The starting design was a 92-residue minibinder modelled against peptide deformylase, the enzyme that removes the formyl group from newly made proteins.

Target sequence: MALPSILPSDDARLRLIASAVLDVFDPQFRQQSELLKSCLDAFRRQRGFGRGIAAPQIGISQRFIALNLGEGSFTLVNPEIIWHSEQSFTMWDDCMCFPDTLVKVRRFESISVRYIDEAGKTIEWHQLDRPLSELLQHELDHLDGVLALDLALDVNSTVSRQEFEMDRAKYQKQVDYTIPPPSLA

Starting binder sequence: MLTKEEWKQFYEGNISQSSKFLSKTKNPNLKEIYKRDIKVNMEKVEKGKPDPEYLEALIKLSILLNKAYRFEDEISEETLDEMEEILDKLEQ

The predicted pose of the binder on its target:
Amino acid sequence: MALPSILPSDDARLRLIASAVLDVFDPQFRQQSELLKSCLDAFRRQRGFGRGIAAPQIGISQRFIALNLGEGSFTLVNPEIIWHSEQSFTMWDDCMCFPDTLVKVRRFESISVRYIDEAGKTIEWHQLDRPLSELLQHELDHLDGVLALDLALDVNSTVSRQEFEMDRAKYQKQVDYTIPPPSLA
Amino acid sequence: MLTKEEWKQFYEGNISQSSKFLSKTKNPNLKEIYKRDIKVNMEKVEKGKPDPEYLEALIKLSILLNKAYRFEDEISEETLDEMEEILDKLEQ
Repeated sequence: MALPSILPSDDARLRLIASAVLDVFDPQFRQQSELLKSCLDAFRRQRGFGRGIAAPQIGISQRFIALNLGEGSFTLVNPEIIWHSEQSFTMWDDCMCFPDTLVKVRRFESISVRYIDEAGKTIEWHQLDRPLSELLQHELDHLDGVLALDLALDVNSTVSRQEFEMDRAKYQKQVDYTIPPPSLA
Repeated sequence: MLTKEEWKQFYEGNISQSSKFLSKTKNPNLKEIYKRDIKVNMEKVEKGKPDPEYLEALIKLSILLNKAYRFEDEISEETLDEMEEILDKLEQ
């Protein structure tokens, strides 16, 4: 079973606004959800990073994402931000769609989200801290056709991953928050 | 790349998104901009793939609309002018 490729950042399919998932119990949706989780897990093994993936990144224009926070992958269906803080912070963000570039962006300090799990249960996460807040803002943007590259703060807001990893201290000093380095060399 | 149906989804998605933004914004300049975005996308909904320069303008506008929506209180007159200039081009 071959996994689909992650779309590159210039693929027009990434600009679609994804459609709501209508039935989490639909066998076709469940197959697509397992596929998305498999893509996330394979990418993590290959590149050593990636806490989440949105369905549009593998060409599925539906509103679901997969996360892996260290204890296996799971799917969030029809996720939406239901609250955000007034405060924001800066960070160097990365993405599977541009795996060799980091981009300096601004994210809300904290958000609350609502989603449907694969059992059909409505879940709410409230006032998430920076690591989950920025991750979910990133993944939900994909559902609306927005890439982190679009959100670059200024002309000096991109750097190659190679340069970033060679001199992390230089780049960490420029922002409020840093994503952990890849686990593989 | 996109099928004819996916281009229709693209335009309809922009319409739906700007309709949402329009219903929630308190800024009268943004209300007008969202209405204009809806109109230009409605005129294209059955037209398929746009010219590359037109597509670039639509994508750039969508990005600015998203930024304006999430940071409405911080939007500058220069950003509003940029959105209006893009719309002027799209409406030609």

All structures and binding outcomes described here came from computation, not from measurement.

The binder met the target mainly through its first and third helices. At the N-terminal end, binder L2 lay against target A12, R13 and L16. Along the first helix, E6 and Q9 also touched target L16, F10 rested on target R15, and Q17 on target I17. Binder Q9 added hydrogen bonds to target S61 and the backbone of target I17.

On the third helix, binder I59 met target R15, I63 met target D150, and N66 met target V146. Binder K67 leaned on target L151 and hydrogen-bonded to the backbone of D150, while R70 formed a salt bridge with target D141, close to the like charge of target R107. In the following loop, binder F71 covered target R106 and F108, and E74 paired with R106. This design was the initial reference, and a mutant replaced the reference only if it was predicted to do better.

The first mutant changed Q to N at position 17, in the binder's first helix, and was predicted to diminish binding. Asparagine keeps the amide of glutamine on a side chain one carbon shorter. It still touched target I17, but elsewhere binder K67 lost its hydrogen bond to the target backbone. The local contacts offered no clear explanation, and Q17 stayed.

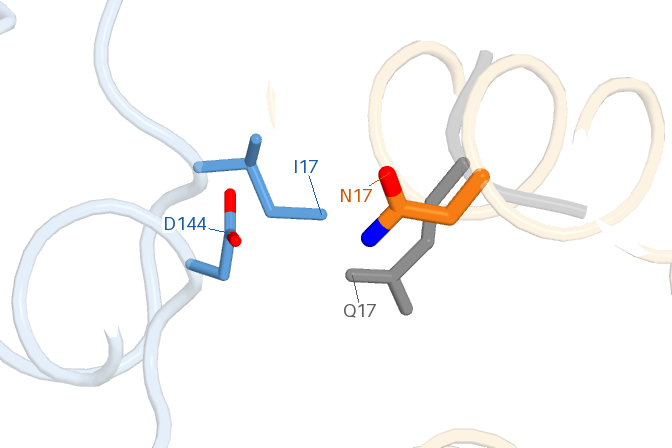
Q to N at position 17 beside target I17 and D144, with the old side chain in gray, the new one in orange and target residues in blue. Throughout, dashed lines are the polar contacts of just the one model drawn; a bond that most other predictions lack is treated as absent in the text.

Changing I to V at position 63, in the third helix, was predicted to be neutral. Both residues are branched and hydrophobic, and both lay against target D150. The extra carbon of isoleucine apparently contributed little next to this acidic residue. The reference was unchanged.

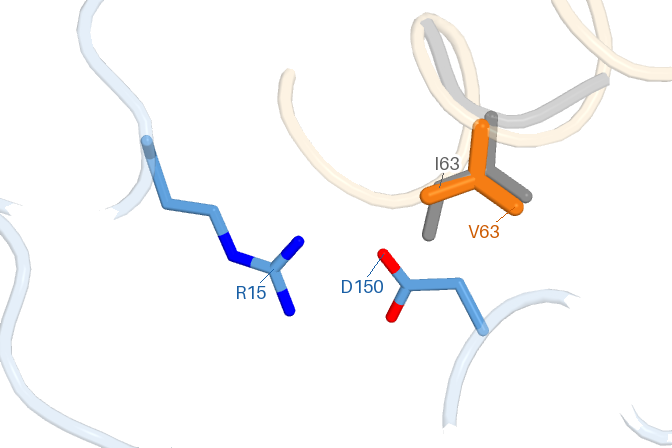
I to V at position 63, shown with target R15 and D150.

The substitution of N to F at position 66, one turn further along that helix, was predicted to be beneficial. Asparagine had touched only target V146, whereas the phenyl ring spread across V146, D141 and D144. A broad nonpolar side chain suits valine and can also lie against the carbon portions of aspartates, so fuller coverage of this patch was the likely reason for the gain. Elsewhere, binder F10 picked up target L16 and K67 lost its backbone hydrogen bond. This mutant became the reference, carrying F66 forward.

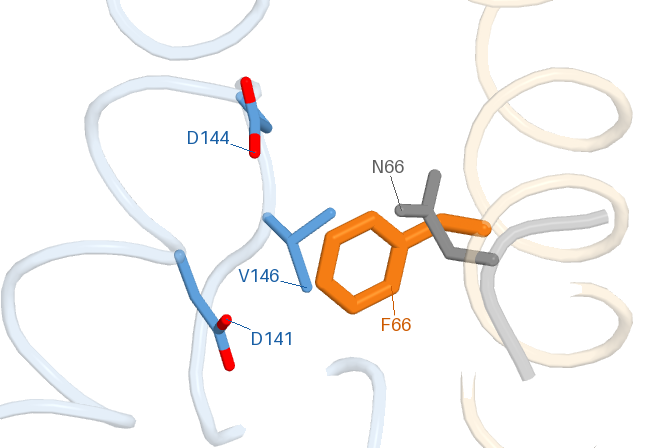
N to F at position 66, shown with target D141, D144 and V146.

With Q to Y at position 17, the prediction was for diminished binding. Tyrosine kept the contact with target I17 and extended to target D144. Binder F66 also reached target L151, and K67 regained its hydrogen bond. These added contacts did not explain the decline, although a rigid ring may have been awkward to fit here. The reference kept its glutamine.

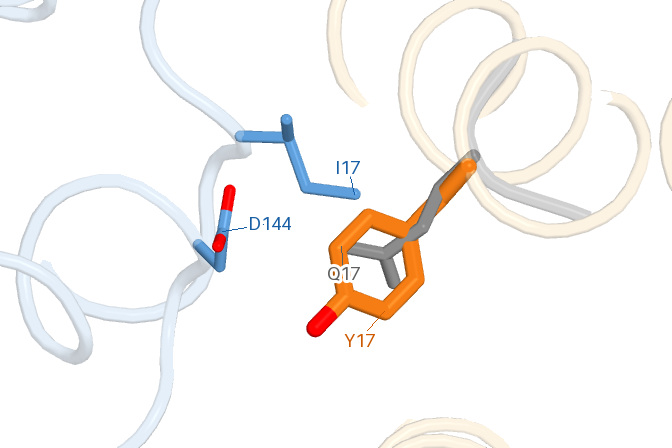
Q to Y at position 17, shown with target I17 and D144.

A double mutant, F to W at position 10 and F to L at position 66, was predicted to be strongly deleterious. In the first helix, F10 had touched target R15 and L16, but the bulkier tryptophan held only L16, and binder I59 also came away from R15. In the third helix, leucine retained target V146 while giving up D141 and D144. Both parts of the interface had thinned, so the loss could not be assigned to either substitution. Neither was kept.

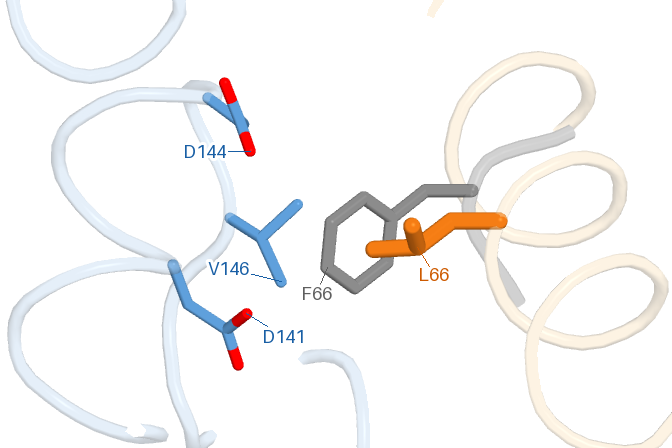
F to L at position 66, shown with target D141, D144 and V146.

I to V at position 63 was then tried with F66 present, and the predicted effect was again neutral. Valine met target D150 just as isoleucine had. Agreement across the two backgrounds suggested that this position could accept a slightly smaller hydrophobic residue, but I63 remained in the reference.

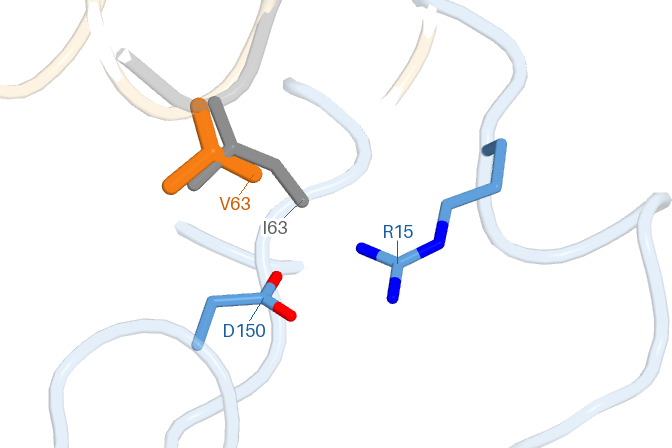
The substitution of I to V at position 63, with target R15 and D150 drawn.

E to Q at position 6, early in the first helix, was predicted to leave binding about the same. The substitution removed a negative charge while preserving the side chain's shape, and glutamine lay against target L16 as glutamate had. Binder F10 lost its own contact with L16 at no evident cost. Since leucine offers no partner for a charge, the carboxylate was probably dispensable. The reference stood.

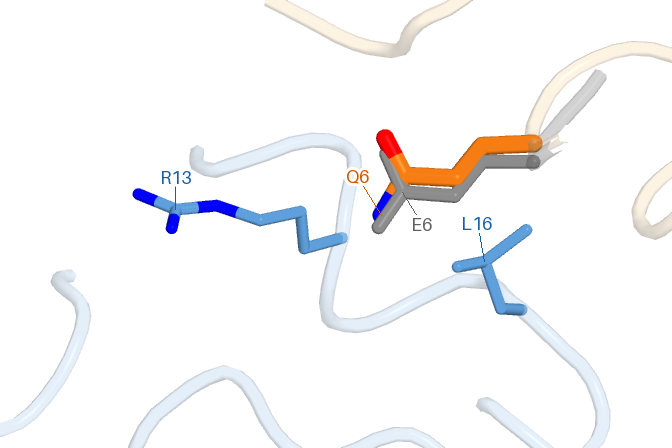
E to Q at position 6, shown with target R13 and L16.

Combining G to D at position 13 with I to V at position 63 was predicted to diminish binding sharply. Binder G13, in the first helix, had only grazed target I17. Aspartate pressed against that residue and hydrogen-bonded to its backbone, but binder Q9 lost its bond to target S61 and F10 lost target L16. Valine at position 63 still touched target D150.

Because the valine alone had been neutral on this same reference, the aspartate was the likely cause. Glycine may have let the helix approach the target loop closely, while a charged side chain crowded the gap and disturbed neighboring contacts. The mutant was dropped.

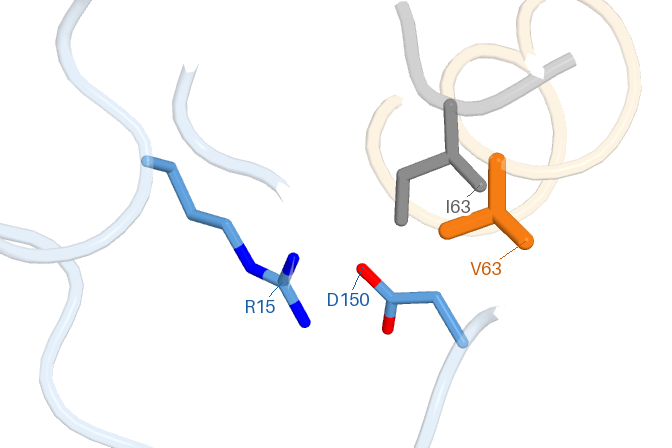
I to V at position 63 in the double mutant, shown with target R15 and D150.

The pairing of K to P at position 4 and T to V at position 79 had a neutral predicted effect. These sites lay in the binder's first and fourth helices, and neither made steady contact with the target before or after. Proline often disrupts helices but is better tolerated in the first turn, which may be why it did no apparent harm. Neither substitution was carried forward.

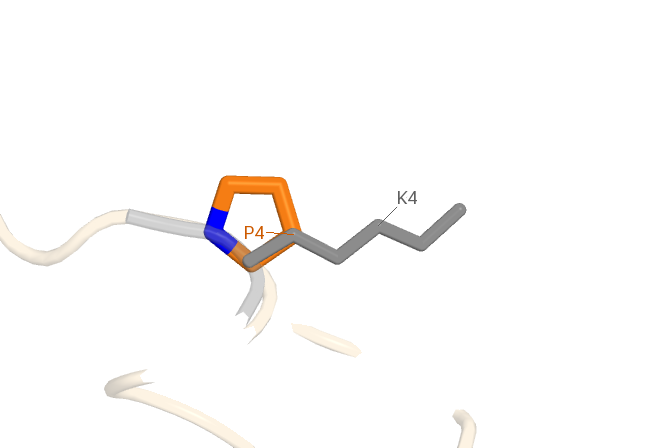
K to P at position 4, with no target residue near enough to be drawn.

For I to L at position 59, in the third helix, no real change in binding was predicted. Both isomers rested against target R15, whose side chain offers a stretch of nonpolar carbons below its charged tip. That contact seemed indifferent to where the binder's side chain branched, and I59 was retained.

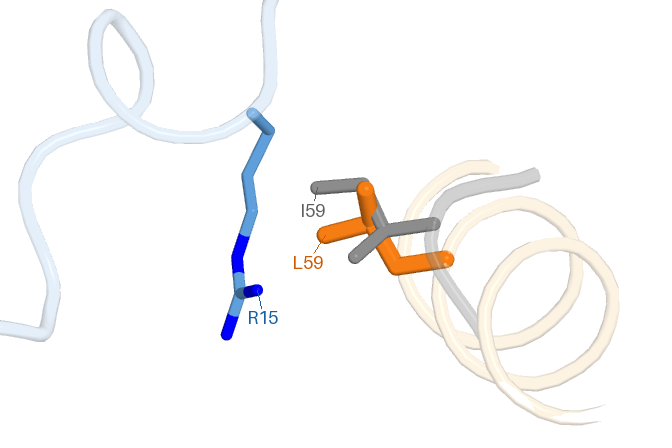
I to L at position 59, shown with target R15.

A mutant carrying Q to K at position 17 and I to M at position 59 was predicted to be deleterious. Lysine still touched target I17, but formed no salt bridge with nearby target D144, and methionine preserved the contact with target R15. Binder F10 lost target L16, while F66 gained target L151 and K67 recovered its hydrogen bond. Both new side chains are long and flexible, which can make them costly to hold in place, but the contacts did not reveal which mattered. The reference stayed as it was.

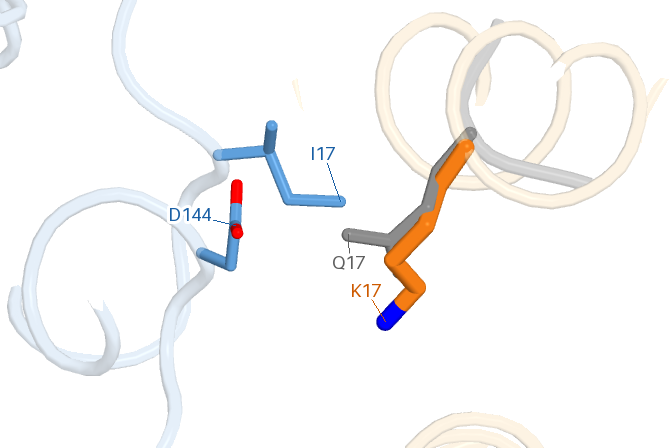
Q to K at position 17, shown with target I17 and D144.

Shortening and neutralizing a side chain, with E to N at position 6, was predicted to make little difference. Asparagine kept the contact with target L16. New hydrogen bonds appeared elsewhere, from binder Q9 to the backbone of target S61, from Q17 to target D144, and from K67 to the backbone of target D150. They brought no predicted advantage, a reminder that extra bonds in a model need not mean a better design. E6 stayed.

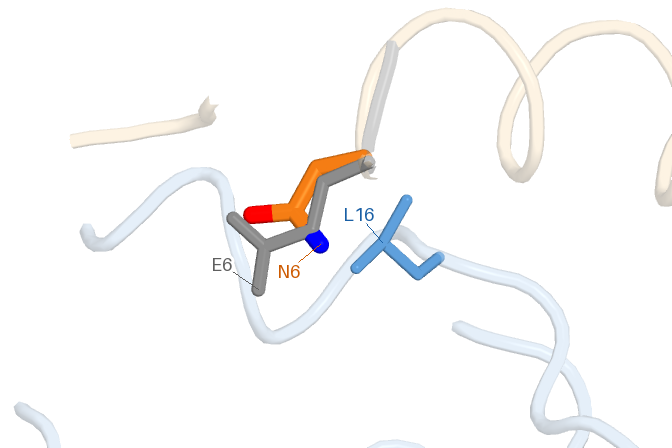
E to N at position 6, shown with target L16.

Predicted binding diminished with F to D at position 66. Where the ring had covered target D141, D144 and V146, the short aspartate only brushed V146. It also brought a negative charge toward an already acidic patch, so lost packing and repulsion were both plausible causes. Binder F10 lost target L16, and although K67 regained its hydrogen bond, that did not compensate. F66 was kept.

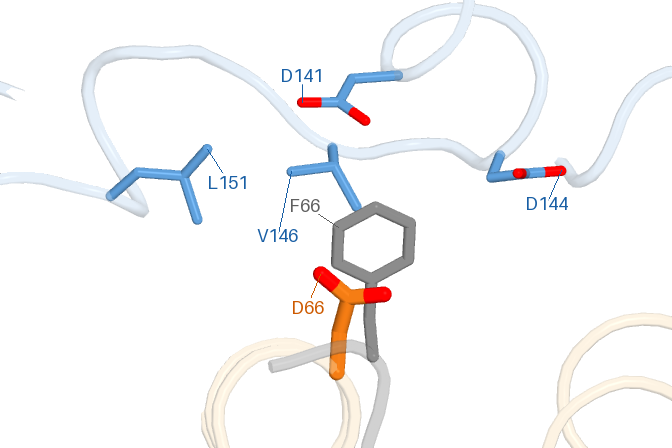
F to D at position 66, shown with target D141, D144, V146 and L151.

E to Y at position 6 was predicted to be neutral. Tyrosine maintained the contact with target L16, reached target A12 and hydrogen-bonded to its backbone, while binder L2 lost touch with target R13. The larger residue may simply have traded one contact for another at this end of the interface. It was not adopted.

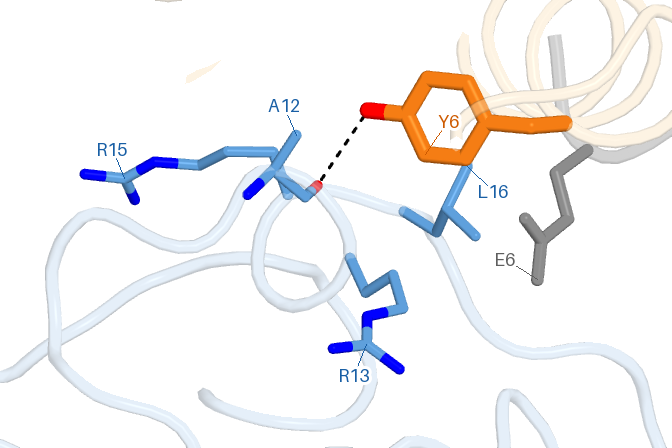
E to Y at position 6, shown with target A12, R13, R15 and L16.

Binding was also predicted to hold steady with E to D at position 6. Aspartate kept the charge but, being shorter, scarcely reached target L16. That the contact could fade without penalty suggested that this position bore little of the interface. The reference was again unchanged.

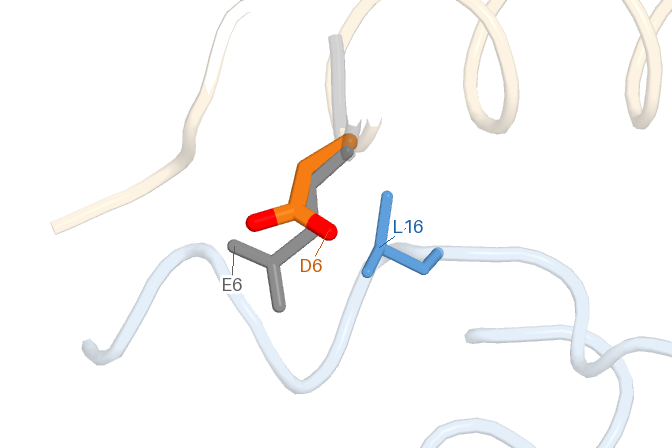
E to D at position 6, shown with target L16.

Together, Q to N at position 17 and P to V at position 50 were predicted to boost binding. Asparagine kept the contact with target I17 and added a hydrogen bond to target D144, a natural partner for an amide donor. Position 50, in a binder loop, made no steady target contact as either proline or valine. Binder Q9 gained a hydrogen bond to the backbone of target S61, and K67 regained its bond to the backbone of target D150.

The credit could not be divided. N17 alone had been deleterious in the starting design, and similar hydrogen bonds had appeared in the neutral N6 mutant. The asparagine may have fitted better with F66 present, or the valine may have altered the loop and the way the helices sat. This mutant became the reference, with both substitutions.

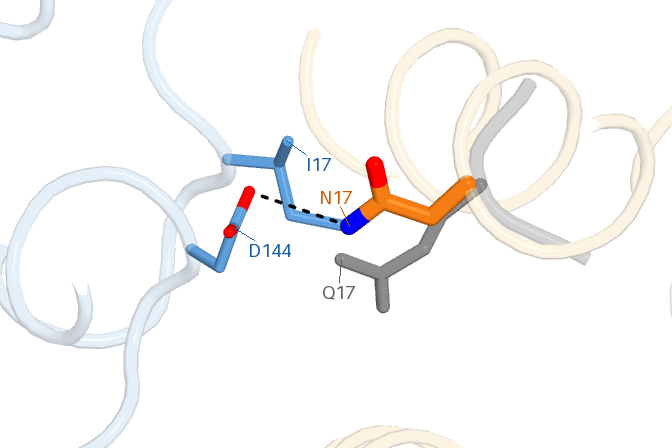
Q to N at position 17 in the double mutant, shown with target I17 and D144.

On that reference, E to I at position 6 gave a neutral prediction. Isoleucine lay against target L16, a good hydrophobic match, but binder L2 lost target R13 and L16, and Q9 lost its bond to the backbone of target I17. Binder K20 also came near the like charge of target R63. Any local benefit may have been offset, or the position may simply have mattered little. E6 was retained.

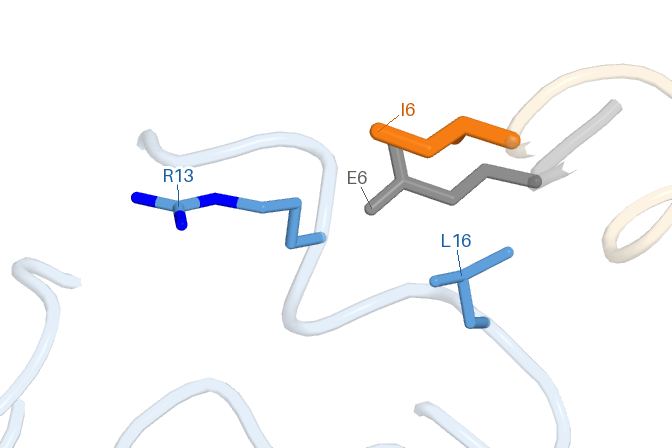
E to I at position 6, shown with target R13 and L16.

The best design overall therefore carried Q to N at position 17, P to V at position 50 and N to F at position 66. It was predicted to bind far better than the starting design, with a confidently modelled interface.

Final binder sequence: MLTKEEWKQFYEGNISNSSKFLSKTKNPNLKEIYKRDIKVNMEKVEKGKVDPEYLEALIKLSILLFKAYRFEDEISEETLDEMEEILDKLEQ

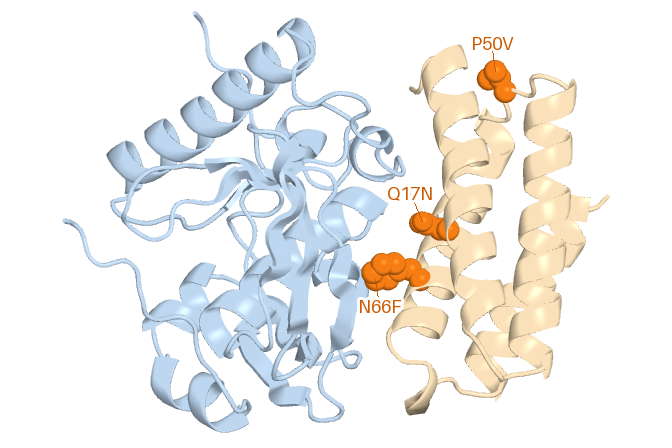
The final complex, with the target in pale blue, the binder in pale orange and the side chains that differ from the start as orange spheres.

For this target, the predictions most clearly favored a broad aromatic side chain at binder position 66, covering target D141, D144 and V146. Phenylalanine did better there than asparagine or aspartate. The rest of that face held hydrophobic residues at positions 59 and 63, against target R15 and D150, where leucine and valine respectively were tolerated. Beyond them, binder K67 met target D150 and L151, R70 paired with D141 and touched F108, and F71 and E74 engaged R106, although these positions were never varied.

On the first helix, the favored design kept G13 beside the target loop, F10 against target L16, and Q9 hydrogen-bonded to target I17, S19 and S61. Position 17 did best with an amide, with asparagine favored only in the company of V50 and F66. Position 6 accepted acidic, polar, aromatic and aliphatic residues alike. The predictions argued against aspartate at positions 13 and 66, tyrosine at position 17, and the combinations of W10 with L66 and K17 with M59.